# Changing a minibinder against a DUF1569 domain-containing protein

The target is a DUF1569 domain-containing protein from Salibacter.

Target sequence: MTVDIHNKRKKAIDQLRSLSESAKPVFGIMTPQHMIEHLGETIIMSNGKVELPLMVEESNARATKEKIIDGEAPIPKGVVQPGSDRKLKELRFKSLKEAIDKLEKGLEAFDDYFINNPNSKPMHPIMGNLNHSEWIVFHNKHFKHHFEQFELLK

Starting binder sequence: MVYRFRFRDGGLRIRFYFDDDDGEFSFEIYDDDDRRLFKLVMDLDKPLSASSFLERIDEDVPNEKPPGGLDKELVLKLFKKVFDRFFFFQ

The two are predicted to dock like this:
């Protein structure tokens, strides 16, 4: 089962809208709204609104990209980024619905950005510069990872 | 829509507001008594980054630090902490 945020976006968003606010993750500590806000923040890395630094050694970023973007490796479960304090962030939106609405707008901005900037390679802080198709691969795997977290794959 | 993010660093309270739809960013620093020590509003005609933020504060924050005030170095440091926390969770 796959997630396709580029060609089957409405299906992916509808599945997220089916979540109860009280749904429990099968791994990690996120609530549904924390997960959706996290997905939205990650979309912003790729839609021209921010410019991030590389946060890991360049050789490590290249190796990670080769495994996950160029290869078939999934995003690892339960990995904590260096420098994170492993605590839930304060929620940014007043409701799950509002968070999902913002995520959907972020995906629209991602599409618009690459229509206007087809050769752009926005920085992924862990994997380095990714082009449009590579970002789509990343986002599909990232959504799949969190869909698995909440048992949304059917 | 506006991303709102709040962060505490010692006795300072930081509010980060990012309207990616309208291309506007607001960064505010408060003390424990909710007095505003710093506010910057930027129109984003290029991507938000540490360097675009630094360019903007070079004109708006004096190099001298008044008693109880904030200098550019502290403001930039607080921006980087908030920016890192907003974007670097997996």
């Amino acid at each position: 089962m796959t997630v396709d945020i580029h060609n089957k976006r409405k299906k992916a968003i509808d599945q997220l809208r089916s979540l109860s606010e009280s749904a429990k993750p099968v791994f990690g500590i996120m609530t549904p709204q924390h997960m959706i806000e996290h997905l939205g923040e990650t979309i912003i890395m790729s839609n021209g609104k921010v410019e991030l630094p590389l946060m890991v050694e360049e050789s490590n970023a290249r190796a990670t990209k080769e495994k996950i973007i160029d290869g078939e490796a999934p995003i690892p479960k339960g990995v904590v980024q260096p420098g994170s304090d492993r605590k839930l962030k304060e929620l940014r939106f007043k409701s799950l619905k509002e968070a999902i609405d913002k995520l959907e707008k972020g995906l629209e901005a991602f599409d618009d950005y690459f229509i206007n900037n087809p050769n752009s390679k926005p920085m992924h802080p862990i994997m380095g510069n990714l082009n449009h198709s590579e970002w789509i691969v990343f986002h599909n795997k990232h959504f799949k990872h969190h869909f698995e977290q909440f048992e949304l794959l059917k | 829509m506006v991303y709102r993010f709040r962060f505490r660093d010692g006795g300072l309270r930081i509010r980060f507001y990012f309207d990616d739809d309208d291309g506007e960013f607001s960064f505010e620093i408060y003390d424990d008594d909710d007095r505003r020590l710093f506010k910057l509003v930027m129109d984003l005609d290029k991507p938000l980054s540490a360097s675009s933020f630094l360019e903007r504060i070079d004109e708006d924050v004096p190099n001298e630090k008044p008693p109880g005030g904030l200098d550019k170095e502290l403001v930039l440091k607080l921006f980087k902490k908030v920016f890192d926390r907003f974007f670097f969770f997996q």

All structures and outcomes here are computed predictions, and none has been checked by experiment.

Step 1. If K80L is made in the starting design, binding to the target is likely to be poorer. Binder K80 sits in helix 2 and has no lasting contact with the target, yet with leucine there the binder cannot be placed reliably. Trading a charge for a hydrophobic group might disturb the binder itself, but the contacts offer no explanation. The starting design remains the running best.

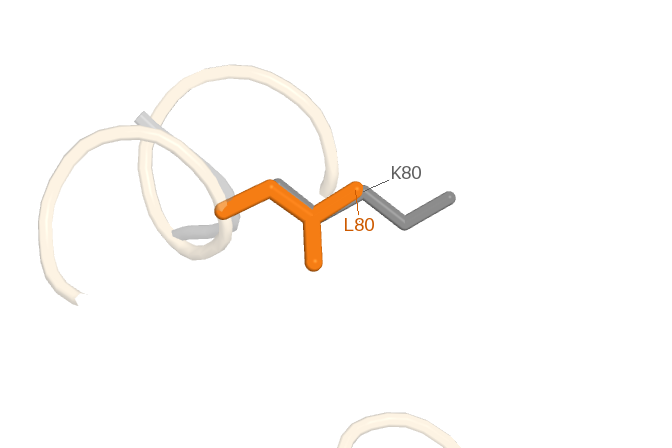
K80L is overlaid on the earlier pose, with the old side chain gray and the new one orange; target residues, blue in the close-ups, are too distant to appear here. Each close-up shows one of several predicted models, with close polar atoms joined by dashes; the text counts only contacts that most of the models share.

Step 2. Looking at K80L together with R85N, the predicted binding verdict is unfavorable. Binder R85, also in helix 2, forms a salt bridge with target D85, which a neutral asparagine cannot make. The variant has no dependable bound position. Since K80L is already harmful alone, the share due to R85N is unclear, and neither change is kept.

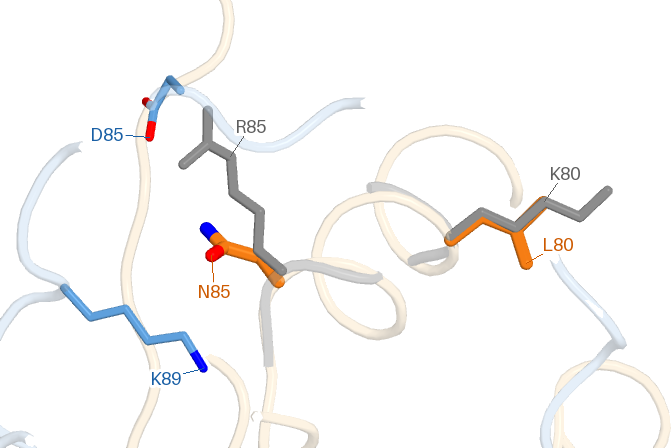
R85N and K80L are overlaid on the earlier pose, with target D85 and K89.

Step 3. Relative to the running best, M1S with P47K makes the modelled interaction weaker. Both are binder loop positions: M1 lies against target F93, E98 and K102, and P47 against target V50. Serine offers less packing surface than methionine, and lysine lacks the ring with which proline restrains the backbone. Either could matter, but the new complex is too uncertain to interpret. Both changes are dropped.

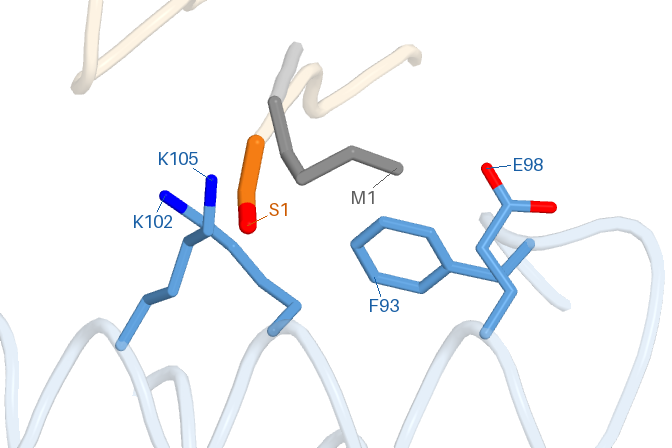
M1S is overlaid on the earlier pose, near target F93, E98, K102 and K105.

Step 4. For K81A, the predicted call is no real difference. Neither lysine nor alanine at this position in binder helix 2 keeps a contact with the target, which fits the result. The salt bridge from binder R85 to target D85 disappears, suggesting that this pair is dispensable. The running best keeps K81.

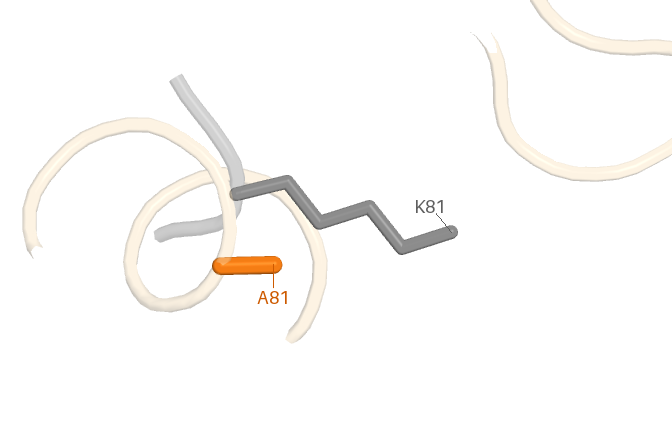
K81A is shown with no target residue near enough to draw.

Step 5. The expected affinity conferred by K46T and F88G trails that of the running best. Binder K46, in a loop, has no regular target partner, whereas F88, in the C-terminal tail, rests against target L52, P53, M55 and P125. The variant finds no convincing placement. Removing an aromatic ring from a hydrophobic patch is a plausible cause, although the two changes are not separated. Neither is retained.

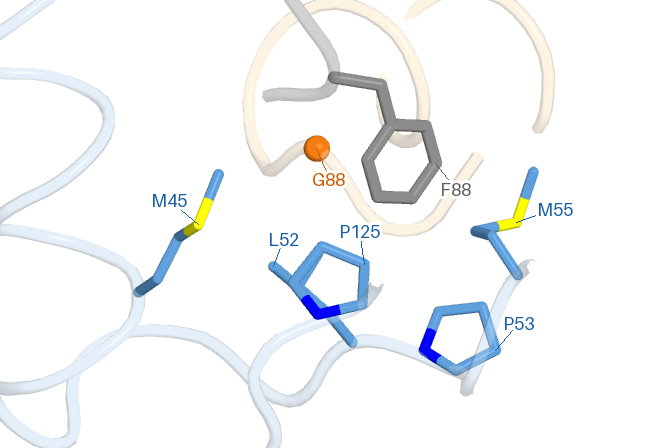
F88G is overlaid on the earlier pose, among target M45, L52, P53, M55 and P125.

Step 6. If L48I and Q90F are made together, binding is likely to be poorer. Binder L48 lies in a loop whose backbone hydrogen-bonds to the backbone of target K49 and E51. Q90, the binder's last residue, only grazes target M30, H38 and Q81. The new contacts cannot be read with confidence, and this step alone does not show which change is responsible. The pair is set aside.

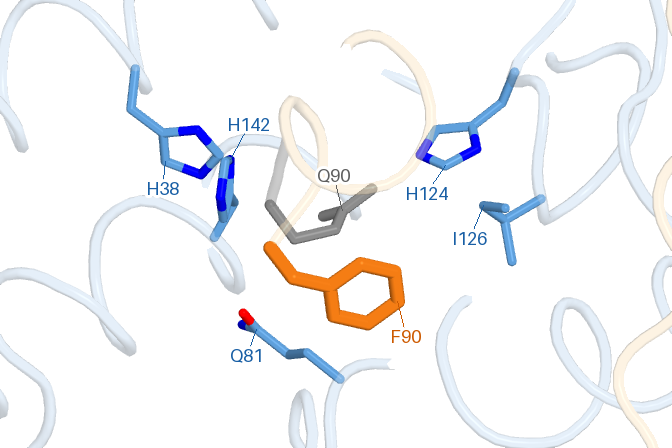
Q90F is shown with target H38, Q81, H124, I126 and H142.

Step 7. Looking at L48I alone, the computed verdict is unfavorable. The binder again lacks a well-defined position, so this change could account for step 6 by itself. Isoleucine branches closer to the main chain than leucine does, and may fit less well in the loop that pairs with target K49 and E51. Leucine stays.

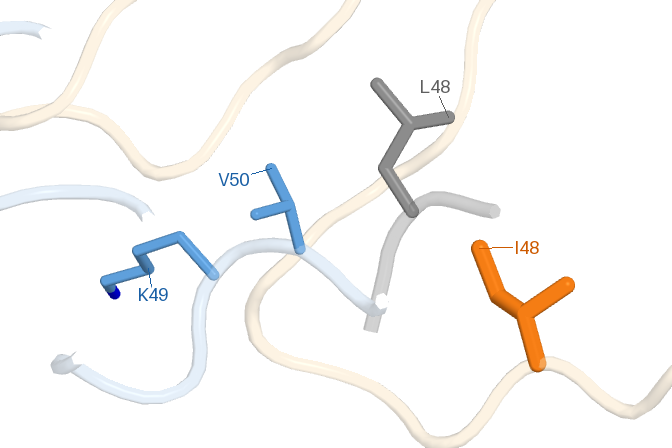
L48I is overlaid on the earlier pose, beside target K49 and V50.

Step 8. Relative to the running best, R85N alone weakens the predicted interaction. Asparagine cannot replace the salt bridge to target D85, and no reliable complex emerges. However, step 4 loses that bridge at no evident cost, so it is an incomplete explanation. The low helix propensity of asparagine may also unsettle the end of binder helix 2. Arginine stays.

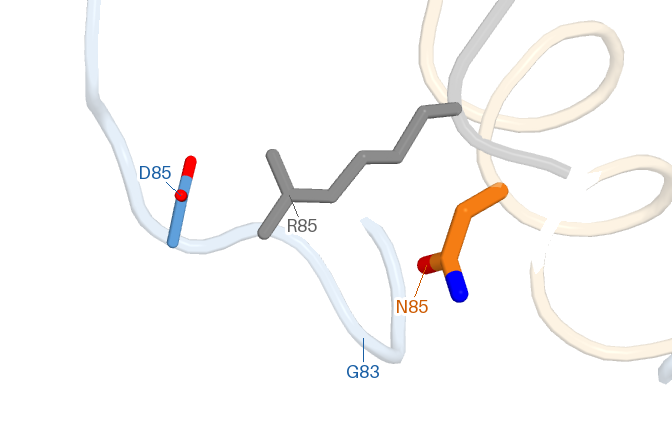
R85N is shown with target G83 and D85.

Step 9. For R4E, the predicted call is worse. Binder R4, in strand 1, only brushes target R92, and with glutamate the binder's placement becomes uncertain. Simple charge pairing would favor an acid near an arginine, so this contact does not explain the result. The change is rejected.

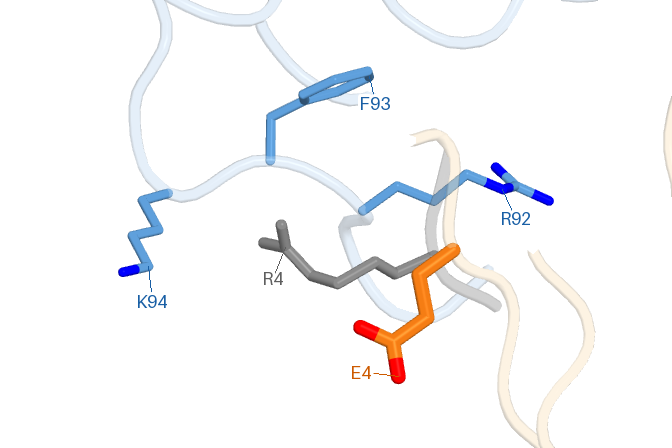
R4E is overlaid on the earlier pose, near target R92, F93 and K94.

Step 10. The modelled affinity with R6E and F83L falls below that of the running best. Binder R6, in strand 1, lightly contacts target E90, while F83, in helix 2, leans on target V50 and L52. Glutamate could repel target E90, and leucine could cover the hydrophobic pair less fully. With no trustworthy bound structure, both ideas remain conjecture. The starting design is still the running best.

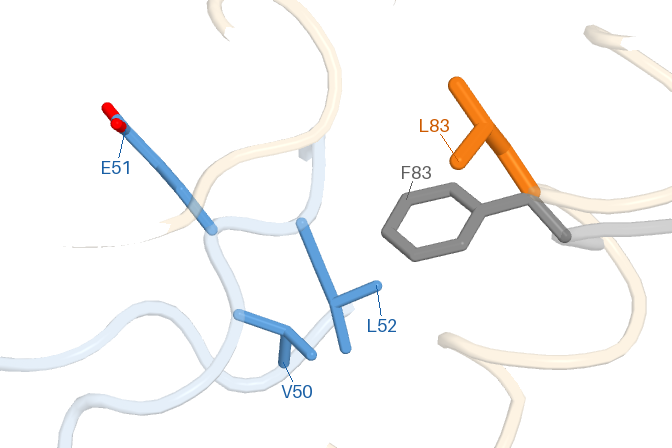
F83L is overlaid on the earlier pose, beside target V50, E51 and L52.

Step 11. If V2G and Q90F are made together, binding is predicted to be far better. Near the binder's N terminus, V2 has no consistent target contact, and G2 just reaches target F93. At the other end, Q90 grazes target M30, H38 and Q81, while F90 has no settled partner. Binder D20 gains packing against target I44, and the bridge from binder R85 to target D85 is lost. These small shifts hardly explain so large a gain. Glycine may let the N-terminal loop settle more easily, but neither change is tested alone. Both enter the running best.

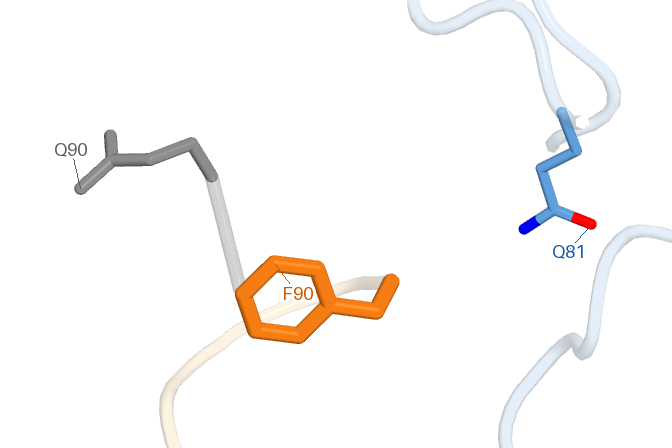
Q90F is shown near target Q81, with the old binder overlaid on the new pose.

Step 12. Looking at D84Q, the predicted binding verdict is favorable. This residue in binder helix 2 lies against target M55 both before and after the change. Glutamine is uncharged, longer and better suited to a helix than aspartate, so it may be a better neighbor for the nonpolar methionine while also steadying the helix. D84Q is carried forward.

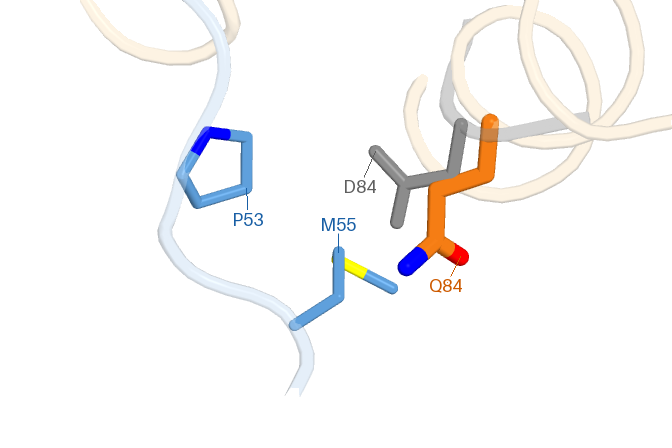
D84Q is shown with target P53 and M55.

Step 13. Relative to the running best, R4E with F83L makes the computed interaction much weaker. Binder position 4 still only brushes target R92. Binder L83 keeps the contact with target L52 but gives up V50, and binder F18 loses V50 as well. Binder M1 loses a backbone hydrogen bond to target K102, and new contacts from the binder's tail to target H38, I75 and Q81 evidently do not compensate. Uncovering target V50 may be costly, but R4E is harmful alone in step 9, so F83L cannot be singled out. Both are discarded.

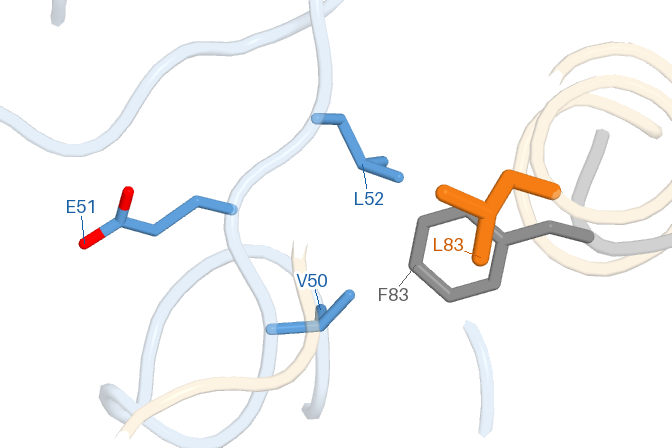
F83L is shown with target V50, E51 and L52.

Step 14. For R6Y with D20E, the predicted call is worse. In the running best, binder R6 forms a salt bridge with target E90, which tyrosine merely skims. In the binder loop after strand 2, E20 preserves the packing of D20 against target I44 and K49 and its backbone hydrogen bond to K49, but loses the salt bridge to target K102. Binder D19 picks up that lysine, while binder D21 loses its bridge to target K105. Poorer charge pairing probably contributes, through either change or both. Neither is kept.

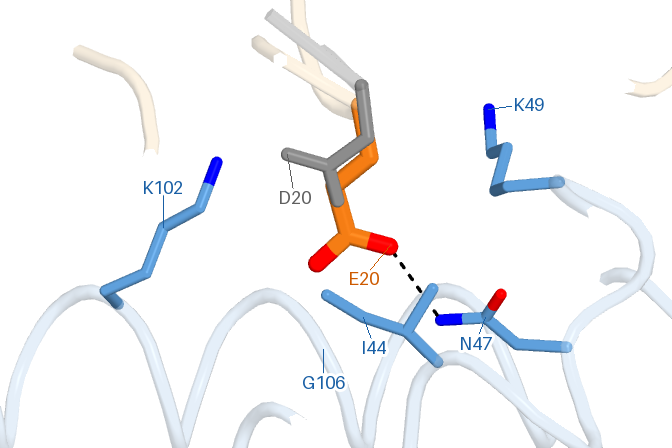
D20E is shown with target I44, N47, K49, K102 and G106.

Step 15. The predicted affinity conferred by Y3R exceeds that of the running best. Binder Y3, in strand 1, sits against target E41, I44, F93 and K102. Arginine instead forms salt bridges with E37 and E41 on a target helix, lies along target E41 and R92, and hydrogen-bonds to the backbone of target E90. Its long, positive side chain seems well matched to the two acids. Nearby, binder D19 and D20 gain salt bridges to target R92, and binder M1 moves its backbone hydrogen bond from target K102 to R92. These gains appear to outweigh the lost packing of binder M1 with target F93 and of binder F86 with target E41. Y3R joins the running best.

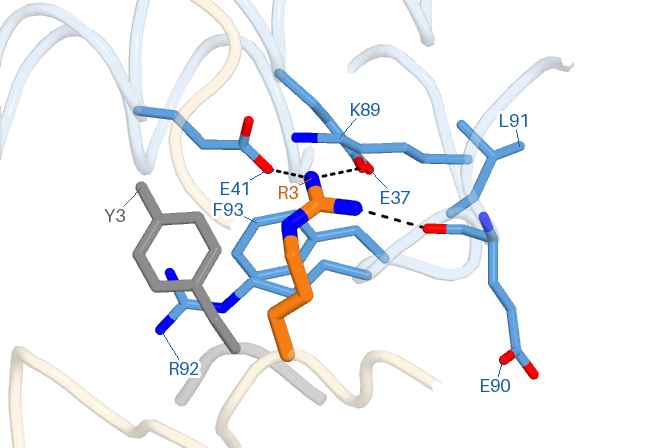
Y3R is shown with target E37, E41 and the stretch from K89 to F93.

Step 16. If A50M is made, binding is expected to be poorer. Binder A50, in helix 1, has no persistent target contact, whereas methionine reaches target P53. A few other contacts form, but binder D21, F83 and F87 lose their packing against target K102, E51 and I44, respectively. The larger side chain may gain its contact by displacing better ones. Alanine stays.

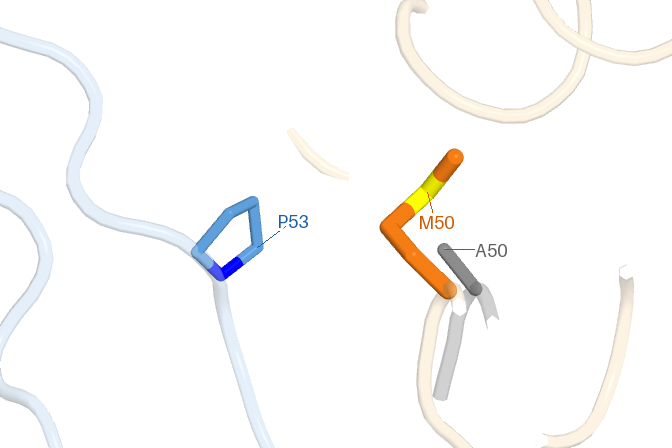
A50M is shown with target P53.

Step 17. Looking at P47K alone, the modelled verdict is strongly unfavorable. Lysine touches target V50 and E51 just as proline does, but other contacts shift. Binder F87 loses target I44 and V50, binder F83 trades target E51 for M55, and binder R3 gains target K89. Proline probably holds this loop in a shape that supports the neighboring hydrophobic packing, a reading consistent with step 3. The change is dropped.

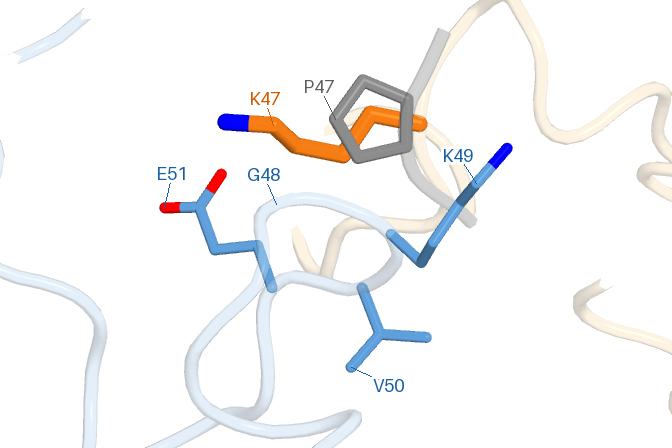
P47K is shown with target G48, K49, V50 and E51.

Step 18. The expected affinity with L48I, now made in the current running best, trails far behind that of its parent. The backbone hydrogen bonds to target K49 and E51 survive, but binder D20 loses its packing against target K49, and binder F87 loses target I44. As in step 7, side-chain shape seems to matter, perhaps by determining how the loop sits against the rest of the binder. Leucine is retained.

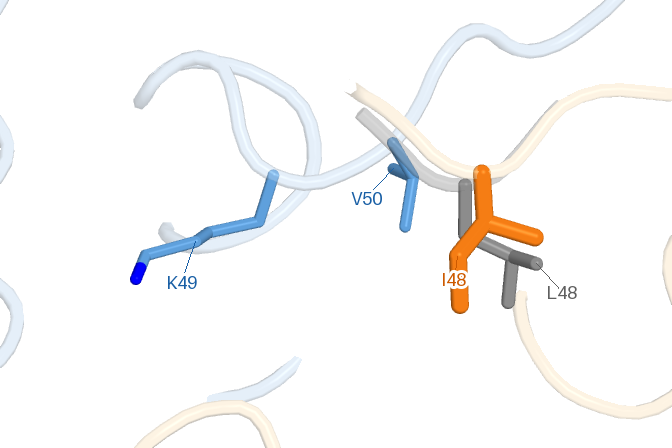
L48I is shown with target K49 and V50.

The best design overall comes from step 15 and carries V2G, Y3R, D84Q and Q90F. It is predicted to bind far better than the starting design, with a confidently modelled interface.

Final binder sequence: MGRRFRFRDGGLRIRFYFDDDDGEFSFEIYDDDDRRLFKLVMDLDKPLSASSFLERIDEDVPNEKPPGGLDKELVLKLFKKVFQRFFFFF

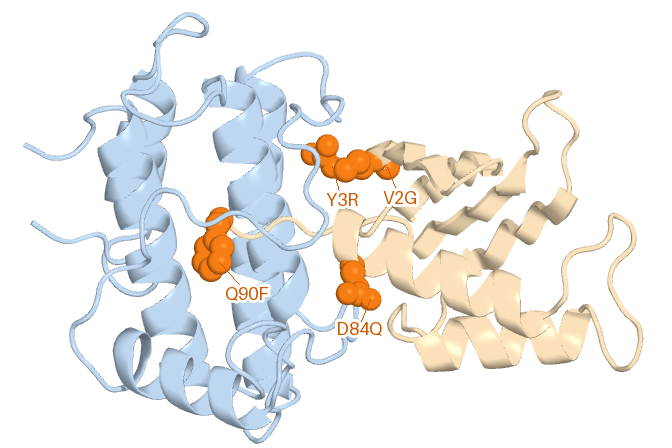
The final complex is shown with the target pale blue, the binder pale orange, and the side chains that differ from the start as orange spheres.

The predictions favor a binder that combines charge pairing with hydrophobic cover. In the charged region, they favor arginine at binder position 3, facing target E37 and E41, and aspartates at binder positions 19 to 21, facing target R92 and K102. Along the target loop from K49 to L52, they favor binder P47 and L48, with backbone hydrogen bonds from the leucine, while the aromatic binder residues F18, F83 and F87 together cover target I44, V50 and L52. Beside target M55, neutral Q84 is preferred to aspartate. In the final model, the binder's tail of F88, F89 and F90 spreads over target M45, V79, Q81, P125 and I126 and makes backbone hydrogen bonds to target H38. The evidence for binder G2 and F90 applies only to the pair.

The predictions disfavor lysine at binder position 47, isoleucine at 48 and methionine at 50. In the best design, each of these separates binder F87 from target I44, which suggests that this contact is worth protecting. R4E, K80L and R85N in the binder are also best avoided, even though their direct contacts do little to explain the predicted losses.